# Editing a minibinder against a type II secretion system F family protein

An isoleucine near the target's C-terminus offered a nonpolar patch on a helical surface otherwise notable for its arginines. The target was a type II secretion system F family protein from an Armatimonadota bacterium, possibly a single domain of it.

Target sequence: MTVSPTELDDFTRAFSSRVDSGESLTAVLGTLATTATNPTLSQAAADLVNDLRGGATLSQGMAKHPSVFDDEYRTVIRRGEATGRLDDALRILA

Starting 84-residue minibinder: MISRKEFKERLRERLAELEASPDITEEDIDELLPLLVELVRGNRDDPVVYSIVSVFFDAFEEFDPDADEKNRREFVRSLREEFS

All structures were computed, and each edit's effect on binding was likewise predicted rather than measured.

At the start, binder helices 2 and 3 surrounded that isoleucine, target Ile92, with Leu33, Leu36, Val40, Val53 and Phe57. Binder Asp58 and Glu61 formed salt bridges with target Arg79, as did Asp66 with target Arg85. Each step edited the best design so far, called the template. Residues belong to the binder unless marked as the target's.

## Step 1: Ala20Gly + Pro34Asp + Asp58Ser

The modelled interface improved with these three edits, and the variant became the template. On helix 2, Pro34 had made no lasting contact, whereas Asp34 formed a salt bridge with target Arg91, which Asp30 and Val37 now reached too. On helix 3, Ser58 replaced the salt bridge to target Arg79 with a hydrogen bond, and Ser54 gained one to the same arginine. Position 20, on helix 1, remained outside the interface. Better engagement of these arginines may explain the gain, though no edit was isolated.

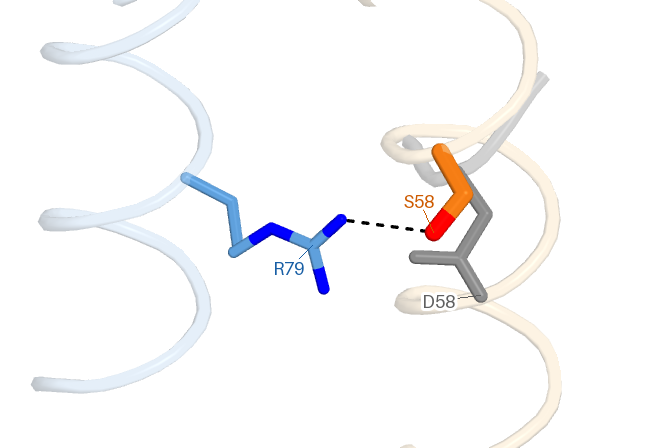
Asp58Ser beside target Arg79, with the old side chain gray, the new one orange and target residues blue. In every panel, a dashed line is a polar contact in that particular model; a bond that most other predictions lack is treated as absent in the text.

## Step 2: Val40Ser

Serine at position 40 of helix 2 was predicted to bind far worse. Valine had rested against target Ile92, and the variant could not be placed reliably. Serine is smaller and more polar, but without a dependable structure the cause remained uncertain.

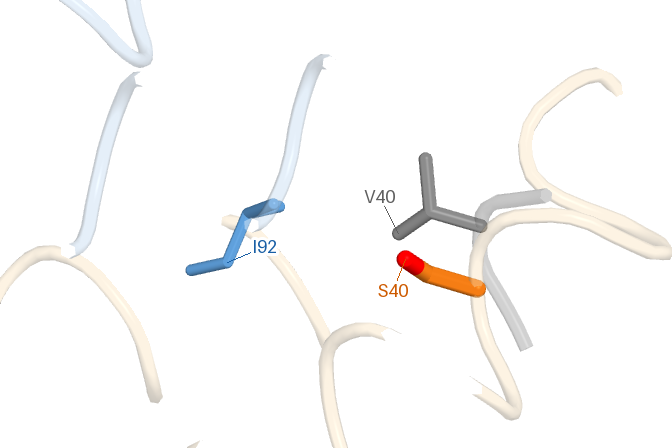
Val40Ser near target Ile92, with the variant laid onto the template's pose.

## Step 3: Val37Trp

With tryptophan at position 37, the modelled interface deteriorated sharply. This helix 2 valine had sat against target Arg91 and Ile92, and no convincing binding mode remained. The bulky indole probably did not fit the space.

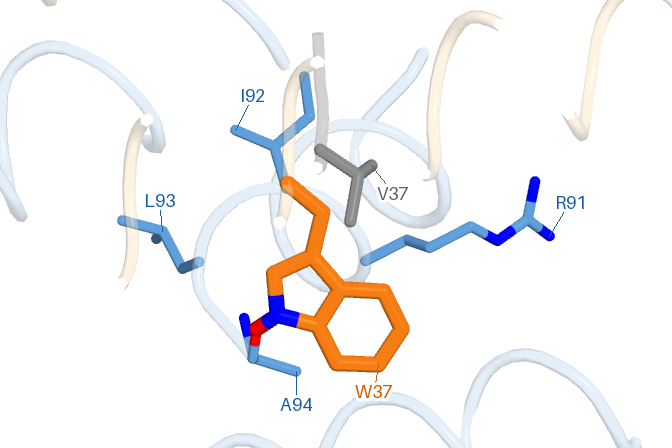
Val37Trp with target Arg91, Ile92, Leu93 and Ala94.

## Step 4: Ser54Ala

This helix 3 variant was expected to be a much weaker binder. Alanine still touched target Arg79 but lacked serine's hydrogen bond. Further along, Asp64, Pro65 and Asp66 lost hold of target Arg85, although Arg41 gained a hydrogen bond to the backbone of target Ala94 and Phe57 met target Thr83. Because only a hydroxyl was removed, its bond to the arginine likely mattered.

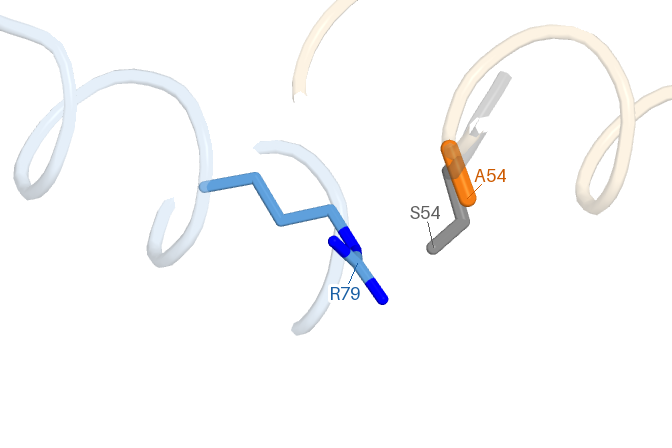
Ser54Ala beside target Arg79.

## Step 5: Pro47Gly + Ser54Glu + Phe57Leu

Together these helix 3 edits were predicted to make binding far worse. Pro47 had only grazed target Glu72, Ser54 had hydrogen-bonded to target Arg79, and Phe57 had lain among target Arg79, Gly80, Ala89 and Ile92. No trustworthy complex emerged. Losing either the ring or the small hydroxyl side chain could have been responsible.

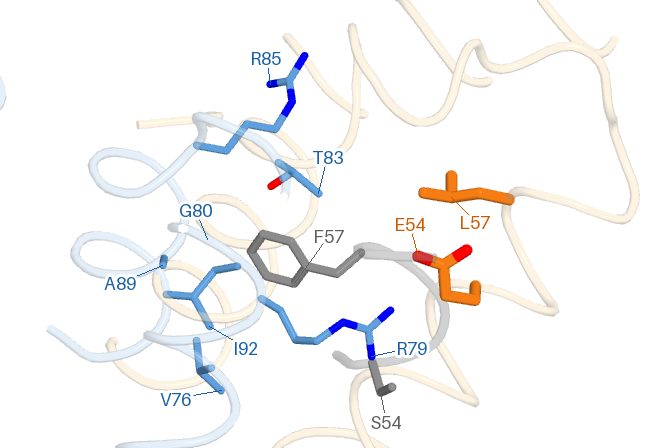
Phe57Leu and Ser54Glu overlaid on the template's pose, near target Arg79, Gly80, Ala89 and Ile92.

## Step 6: Leu33Gln + Tyr50Asn + Glu61Leu

The modelled interface deteriorated severely, leaving the binder's placement uncertain. Leu33 had been peripheral, but on helix 3 Tyr50 had covered target Glu72 and Val76, while Glu61 had paired with target Arg79 and leaned on target Thr83. Asparagine offers less surface than tyrosine and leucine cannot form a salt bridge, so both were plausible causes.

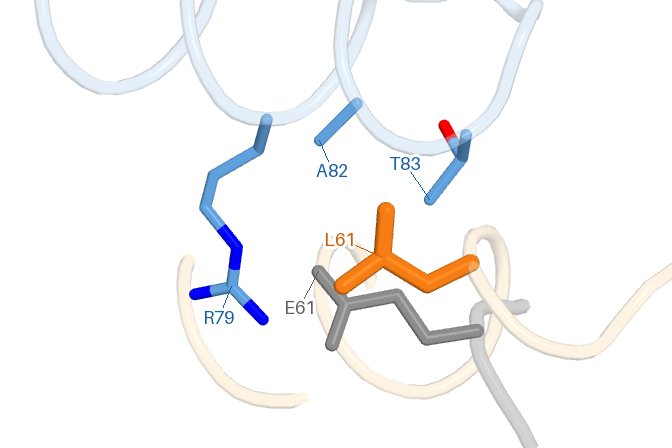
Glu61Leu overlaid on the template's pose, with target Arg79, Ala82 and Thr83.

## Step 7: Asp34Asn + Phe60His + Asp64Asn

A much weaker binder was expected from this combination. The salt bridge from position 34 to target Arg91 became a hydrogen bond, and loop residues 64 and 65 let go of target Arg85. On helix 3, His60 stayed against that arginine but lost phenylalanine's contact with target Thr83. Leu33 settled against target Arg91 and Ile92, apparently too little to offset neutralizing acids that faced arginines and changing the ring.

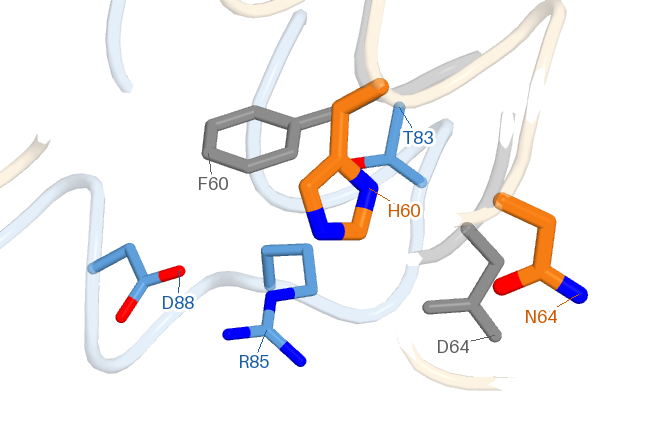
Phe60His and Asp64Asn with target Thr83, Arg85 and Asp88.

## Step 8: Asp30Ala

Predicted binding was essentially unchanged by alanine at position 30, and the template was kept. This helix 2 residue lost its salt bridge to target Arg91, while Ser54 gained a backbone hydrogen bond with target Arg79. The lost bridge seemed dispensable, perhaps because Asp34 still paired with the same arginine.

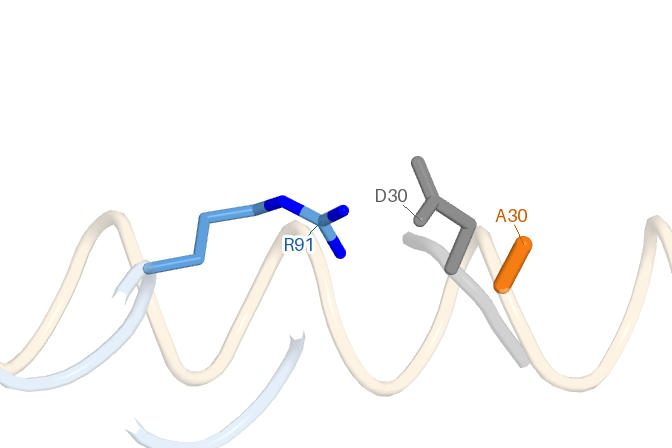
Asp30Ala beside target Arg91.

## Step 9: Phe57Ala

Trimmed to alanine at position 57, the design was predicted to bind far worse and had no reliable placement. The ring had spanned target Arg79, Gly80, Ala89 and Ile92. Small residues such as glycine and alanine leave room on a helical surface, which a methyl group probably could not fill.

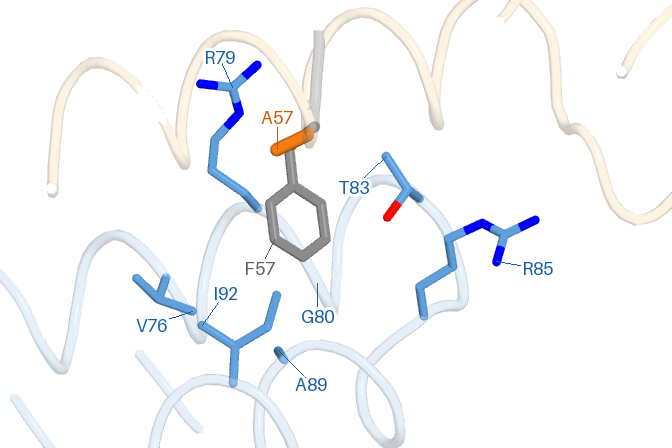
Phe57Ala overlaid on the template's pose, near target Arg79, Gly80, Ala89 and Ile92.

## Step 10: Asp34Phe + Val40Ser + Ser54Ala

The modelled interface deteriorated greatly, and the binder sat differently. Position 34 exchanged its salt bridge to target Arg91 for packing against target Val76, Arg85, Ala89 and Ile92. Positions 40 and 54 lost their respective holds on target Ile92 and Arg79. The new ring may have competed for the surface Phe57 had occupied, but each of the other edits had already been damaging alone.

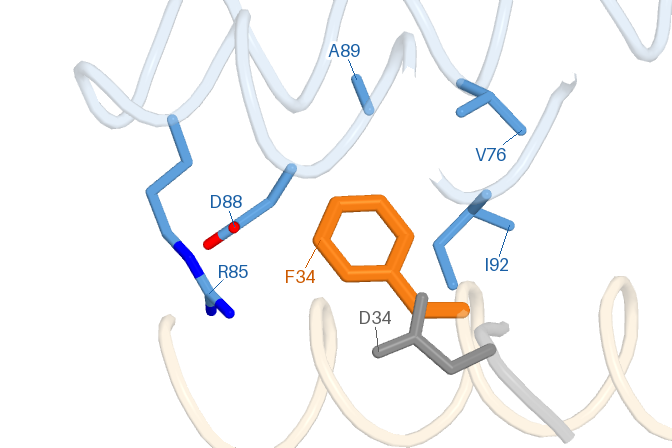
Asp34Phe with target Val76, Arg85, Ala89 and Ile92, with the old binder laid onto the new pose.

## Step 11: Leu36Tyr + Arg41Tyr + Asp64Ile

This variant was expected to be a far weaker binder, and its complex was poorly defined. On helix 2, Leu36 had pressed against target Ile92 and Arg41 had brushed target Ala94, while loop residue Asp64 had paired with target Arg85. Crowding by the tyrosines or loss of the acid might have contributed.

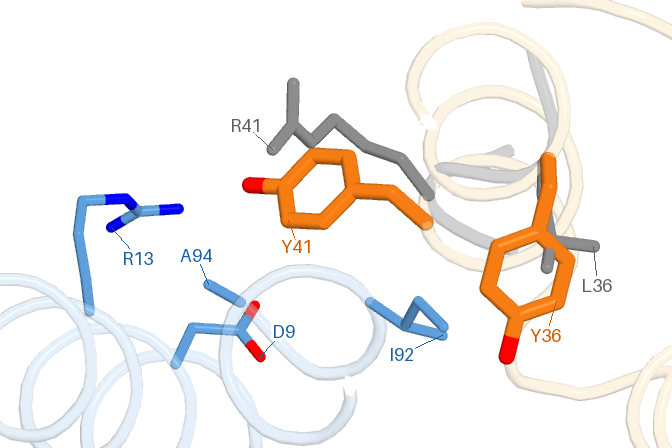
Leu36Tyr and Arg41Tyr overlaid on the template's pose, with target Asp9, Arg13, Ile92 and Ala94.

## Step 12: Leu33Val + Phe60Ile + Pro65Val

With these nonpolar swaps, the design was predicted to bind worse. Val33 met target Asp88 more fully than leucine had, Ile60 retained target Thr83 and Arg85, and Val65 loosened proline's contact with that arginine. Asp30 switched from target Arg91 to Arg85, Tyr50 left target Val76, and Ser58 lost its hydrogen bond to target Arg79. The altered shapes may have disturbed the fit along helix 3.

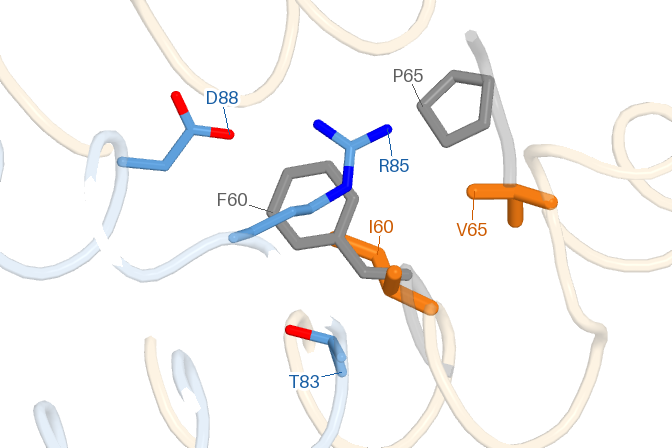
Phe60Ile and Pro65Val with target Thr83, Arg85 and Asp88.

## Step 13: Gly42Glu + Ser54Ala + Phe60Tyr

These edits made the modelled interface deteriorate. Ala54 only skimmed target Arg79, and Tyr60 kept target Arg85 but lost target Thr83. Position 42 on helix 2 remained unengaged. Leu33 gained packing with target Ile92 and Arg44 with target Asp9, while Tyr50 left target Val76. Given step 4, the missing serine hydroxyl was a likely contributor, although the setback here was smaller.

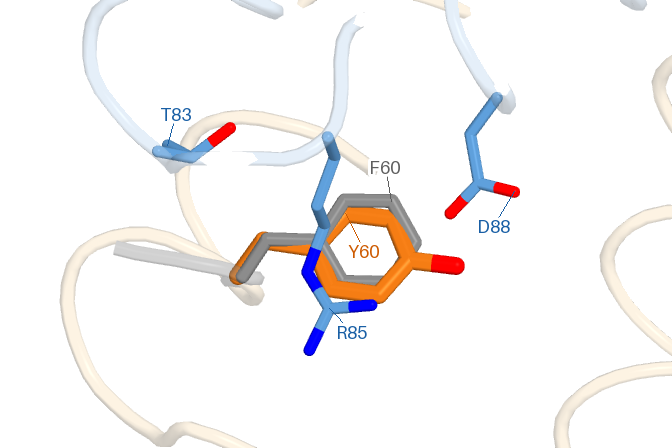
Phe60Tyr with target Thr83, Arg85 and Asp88.

## Step 14: Val40Ser + Glu62Arg + Asn71Asp

This combination was expected to be a stronger binder and became the template. Ser40 preserved valine's packing against target Ile92 and added a hydrogen bond to its backbone. Arg44 came to rest on target Leu93, while Asp30 and Asp64 lost their salt bridges to target Arg91 and Arg85. Positions 62 (helix 3) and 71 (helix 4) made no lasting target contact before or after. Since Val40Ser alone had fared so poorly, one or both companion edits apparently changed its effect, in a way the contacts did not reveal.

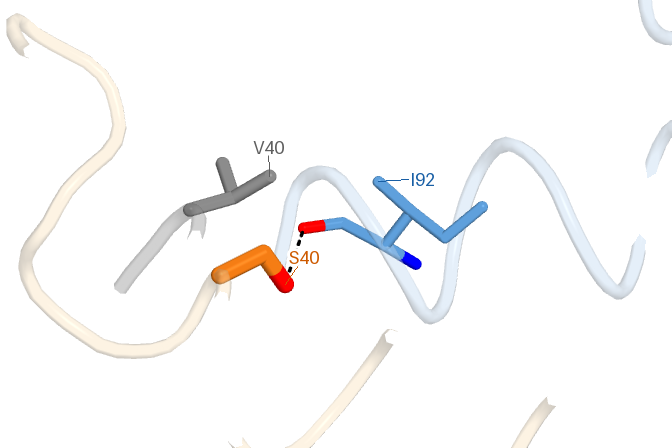
Val40Ser beside target Ile92.

## Step 15: Ser78Phe

With phenylalanine at position 78, the design was predicted to bind better, and the edit was carried forward. Neither residue at this helix 4 position engaged the target steadily. Ser54 gained a backbone hydrogen bond with target Arg79, but that had also appeared in step 8 without a net benefit. The effect was presumably indirect.

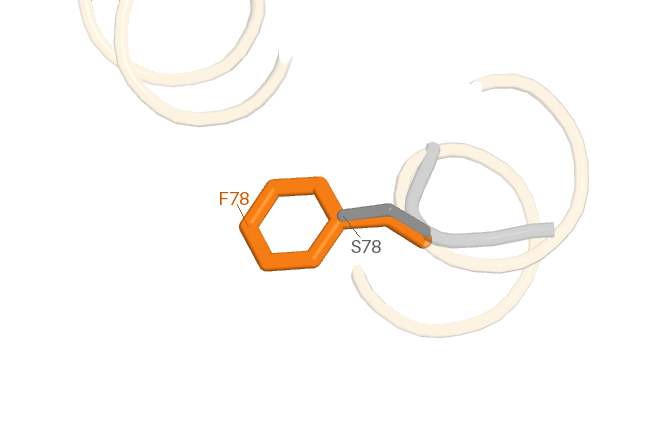
Ser78Phe, with no target residue close enough to be drawn.

## Step 16: Leu33Arg + Glu61Asn + Asp66Leu

Far worse binding was predicted for this trio, with no dependable arrangement of the chains. Glu61 and Asp66 had formed salt bridges with target Arg79 and Arg85, and Leu33 had lightly touched target Arg85 and Asp88. Removing two acids while adding a positive charge probably suited this arginine-rich surface poorly.

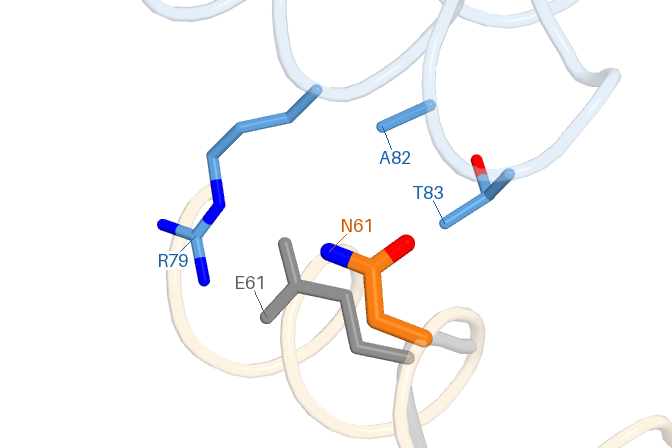
Glu61Asn overlaid on the template's pose, with target Arg79, Ala82 and Thr83.

## Step 17: Ser40Asp + Arg44His + Phe60Tyr

The modelled interface deteriorated steeply, and the binder could not be positioned with confidence. Ser40 had hydrogen-bonded to the backbone of target Ile92, loop residue Arg44 had linked target Asp9 with the backbone of target Leu93, and Phe60 had covered target Thr83 and Arg85. Charged aspartate cannot donate a hydrogen bond as serine does, and histidine is shorter than arginine and mostly neutral. Either might have loosened the hold on the target's C-terminal end, though Tyr60 could also have contributed.

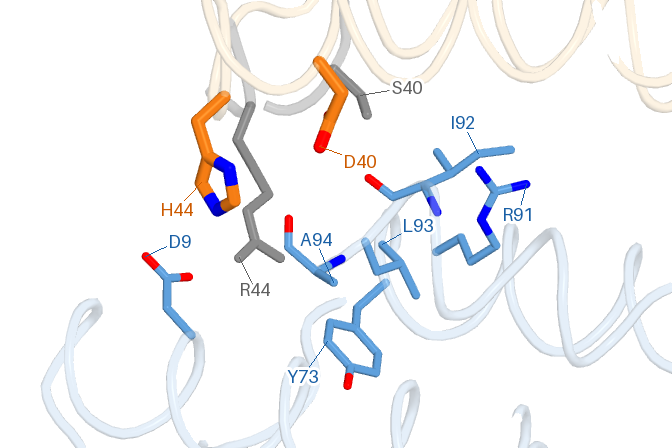
Arg44His and Ser40Asp overlaid on the template's pose, near target Asp9, Ile92, Leu93 and Ala94.

## Step 18: Phe57Val

Valine at position 57 was expected to give a much weaker binder. As with alanine, no credible complex formed once the ring against target Arg79, Gly80, Ala89 and Ile92 was gone. Nonpolar character alone seemed insufficient without phenylalanine's reach and flat shape.

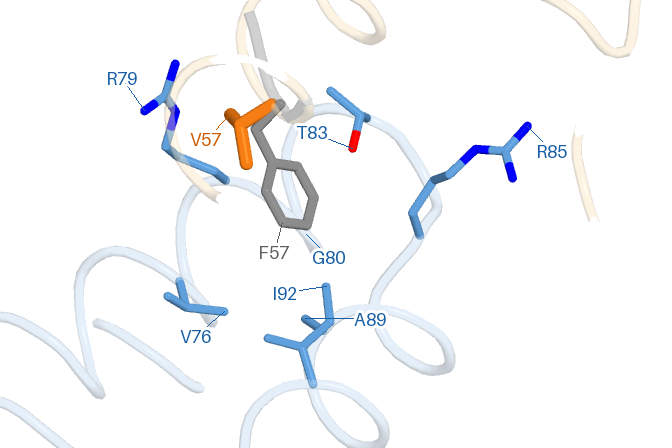
Phe57Val overlaid on the template's pose, near target Arg79, Gly80, Ala89 and Ile92.

## The final design and what the target favored

The best design came from step 15 and carried Ala20Gly + Pro34Asp + Val40Ser + Asp58Ser + Glu62Arg + Asn71Asp + Ser78Phe. It was predicted to bind far better than the start, through a confidently modelled interface.

Final sequence: MISRKEFKERLRERLAELEGSPDITEEDIDELLDLLVELSRGNRDDPVVYSIVSVFFSAFERFDPDADEKDRREFVRFLREEFS

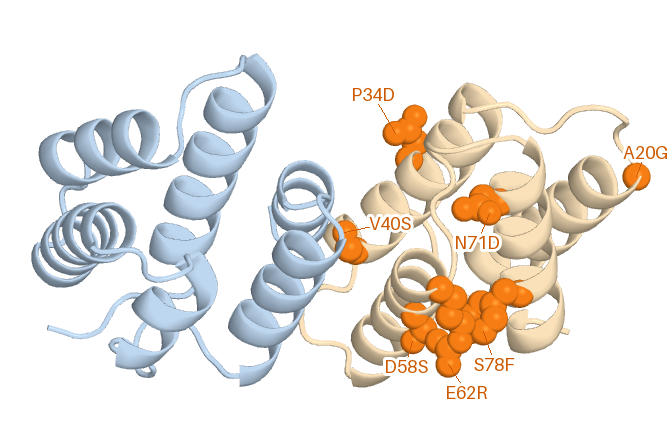
The final complex, with the target pale blue, the binder pale orange and side chains that differ from the start as orange spheres.

The predictions favored a closely fitted nonpolar center, with phenylalanine at 57 over target Gly80 and Ala89, and Leu36, Val37 and Val53 around target Ile92. Tyr50 and Phe60 supplied aromatic packing at the flanks, although neither was edited alone.

Around that center, they favored acids and small hydroxyl side chains facing the arginines: Ser54, Ser58 and Glu61 for target Arg79, Asp66 for target Arg85, and Asp34 for target Arg91. Arg44 and Ser40 held the target's C-terminal backbone, with that serine favored only in designs also carrying Arg62 and Asp71.

The clearest things to avoid, by these predictions, were shrinking Phe57, putting a bulky ring at 37 and removing the hydroxyl at 54. Combinations that removed the acids at 34, 61 or 66 were also disfavored, whereas the acid at 30 could be spared.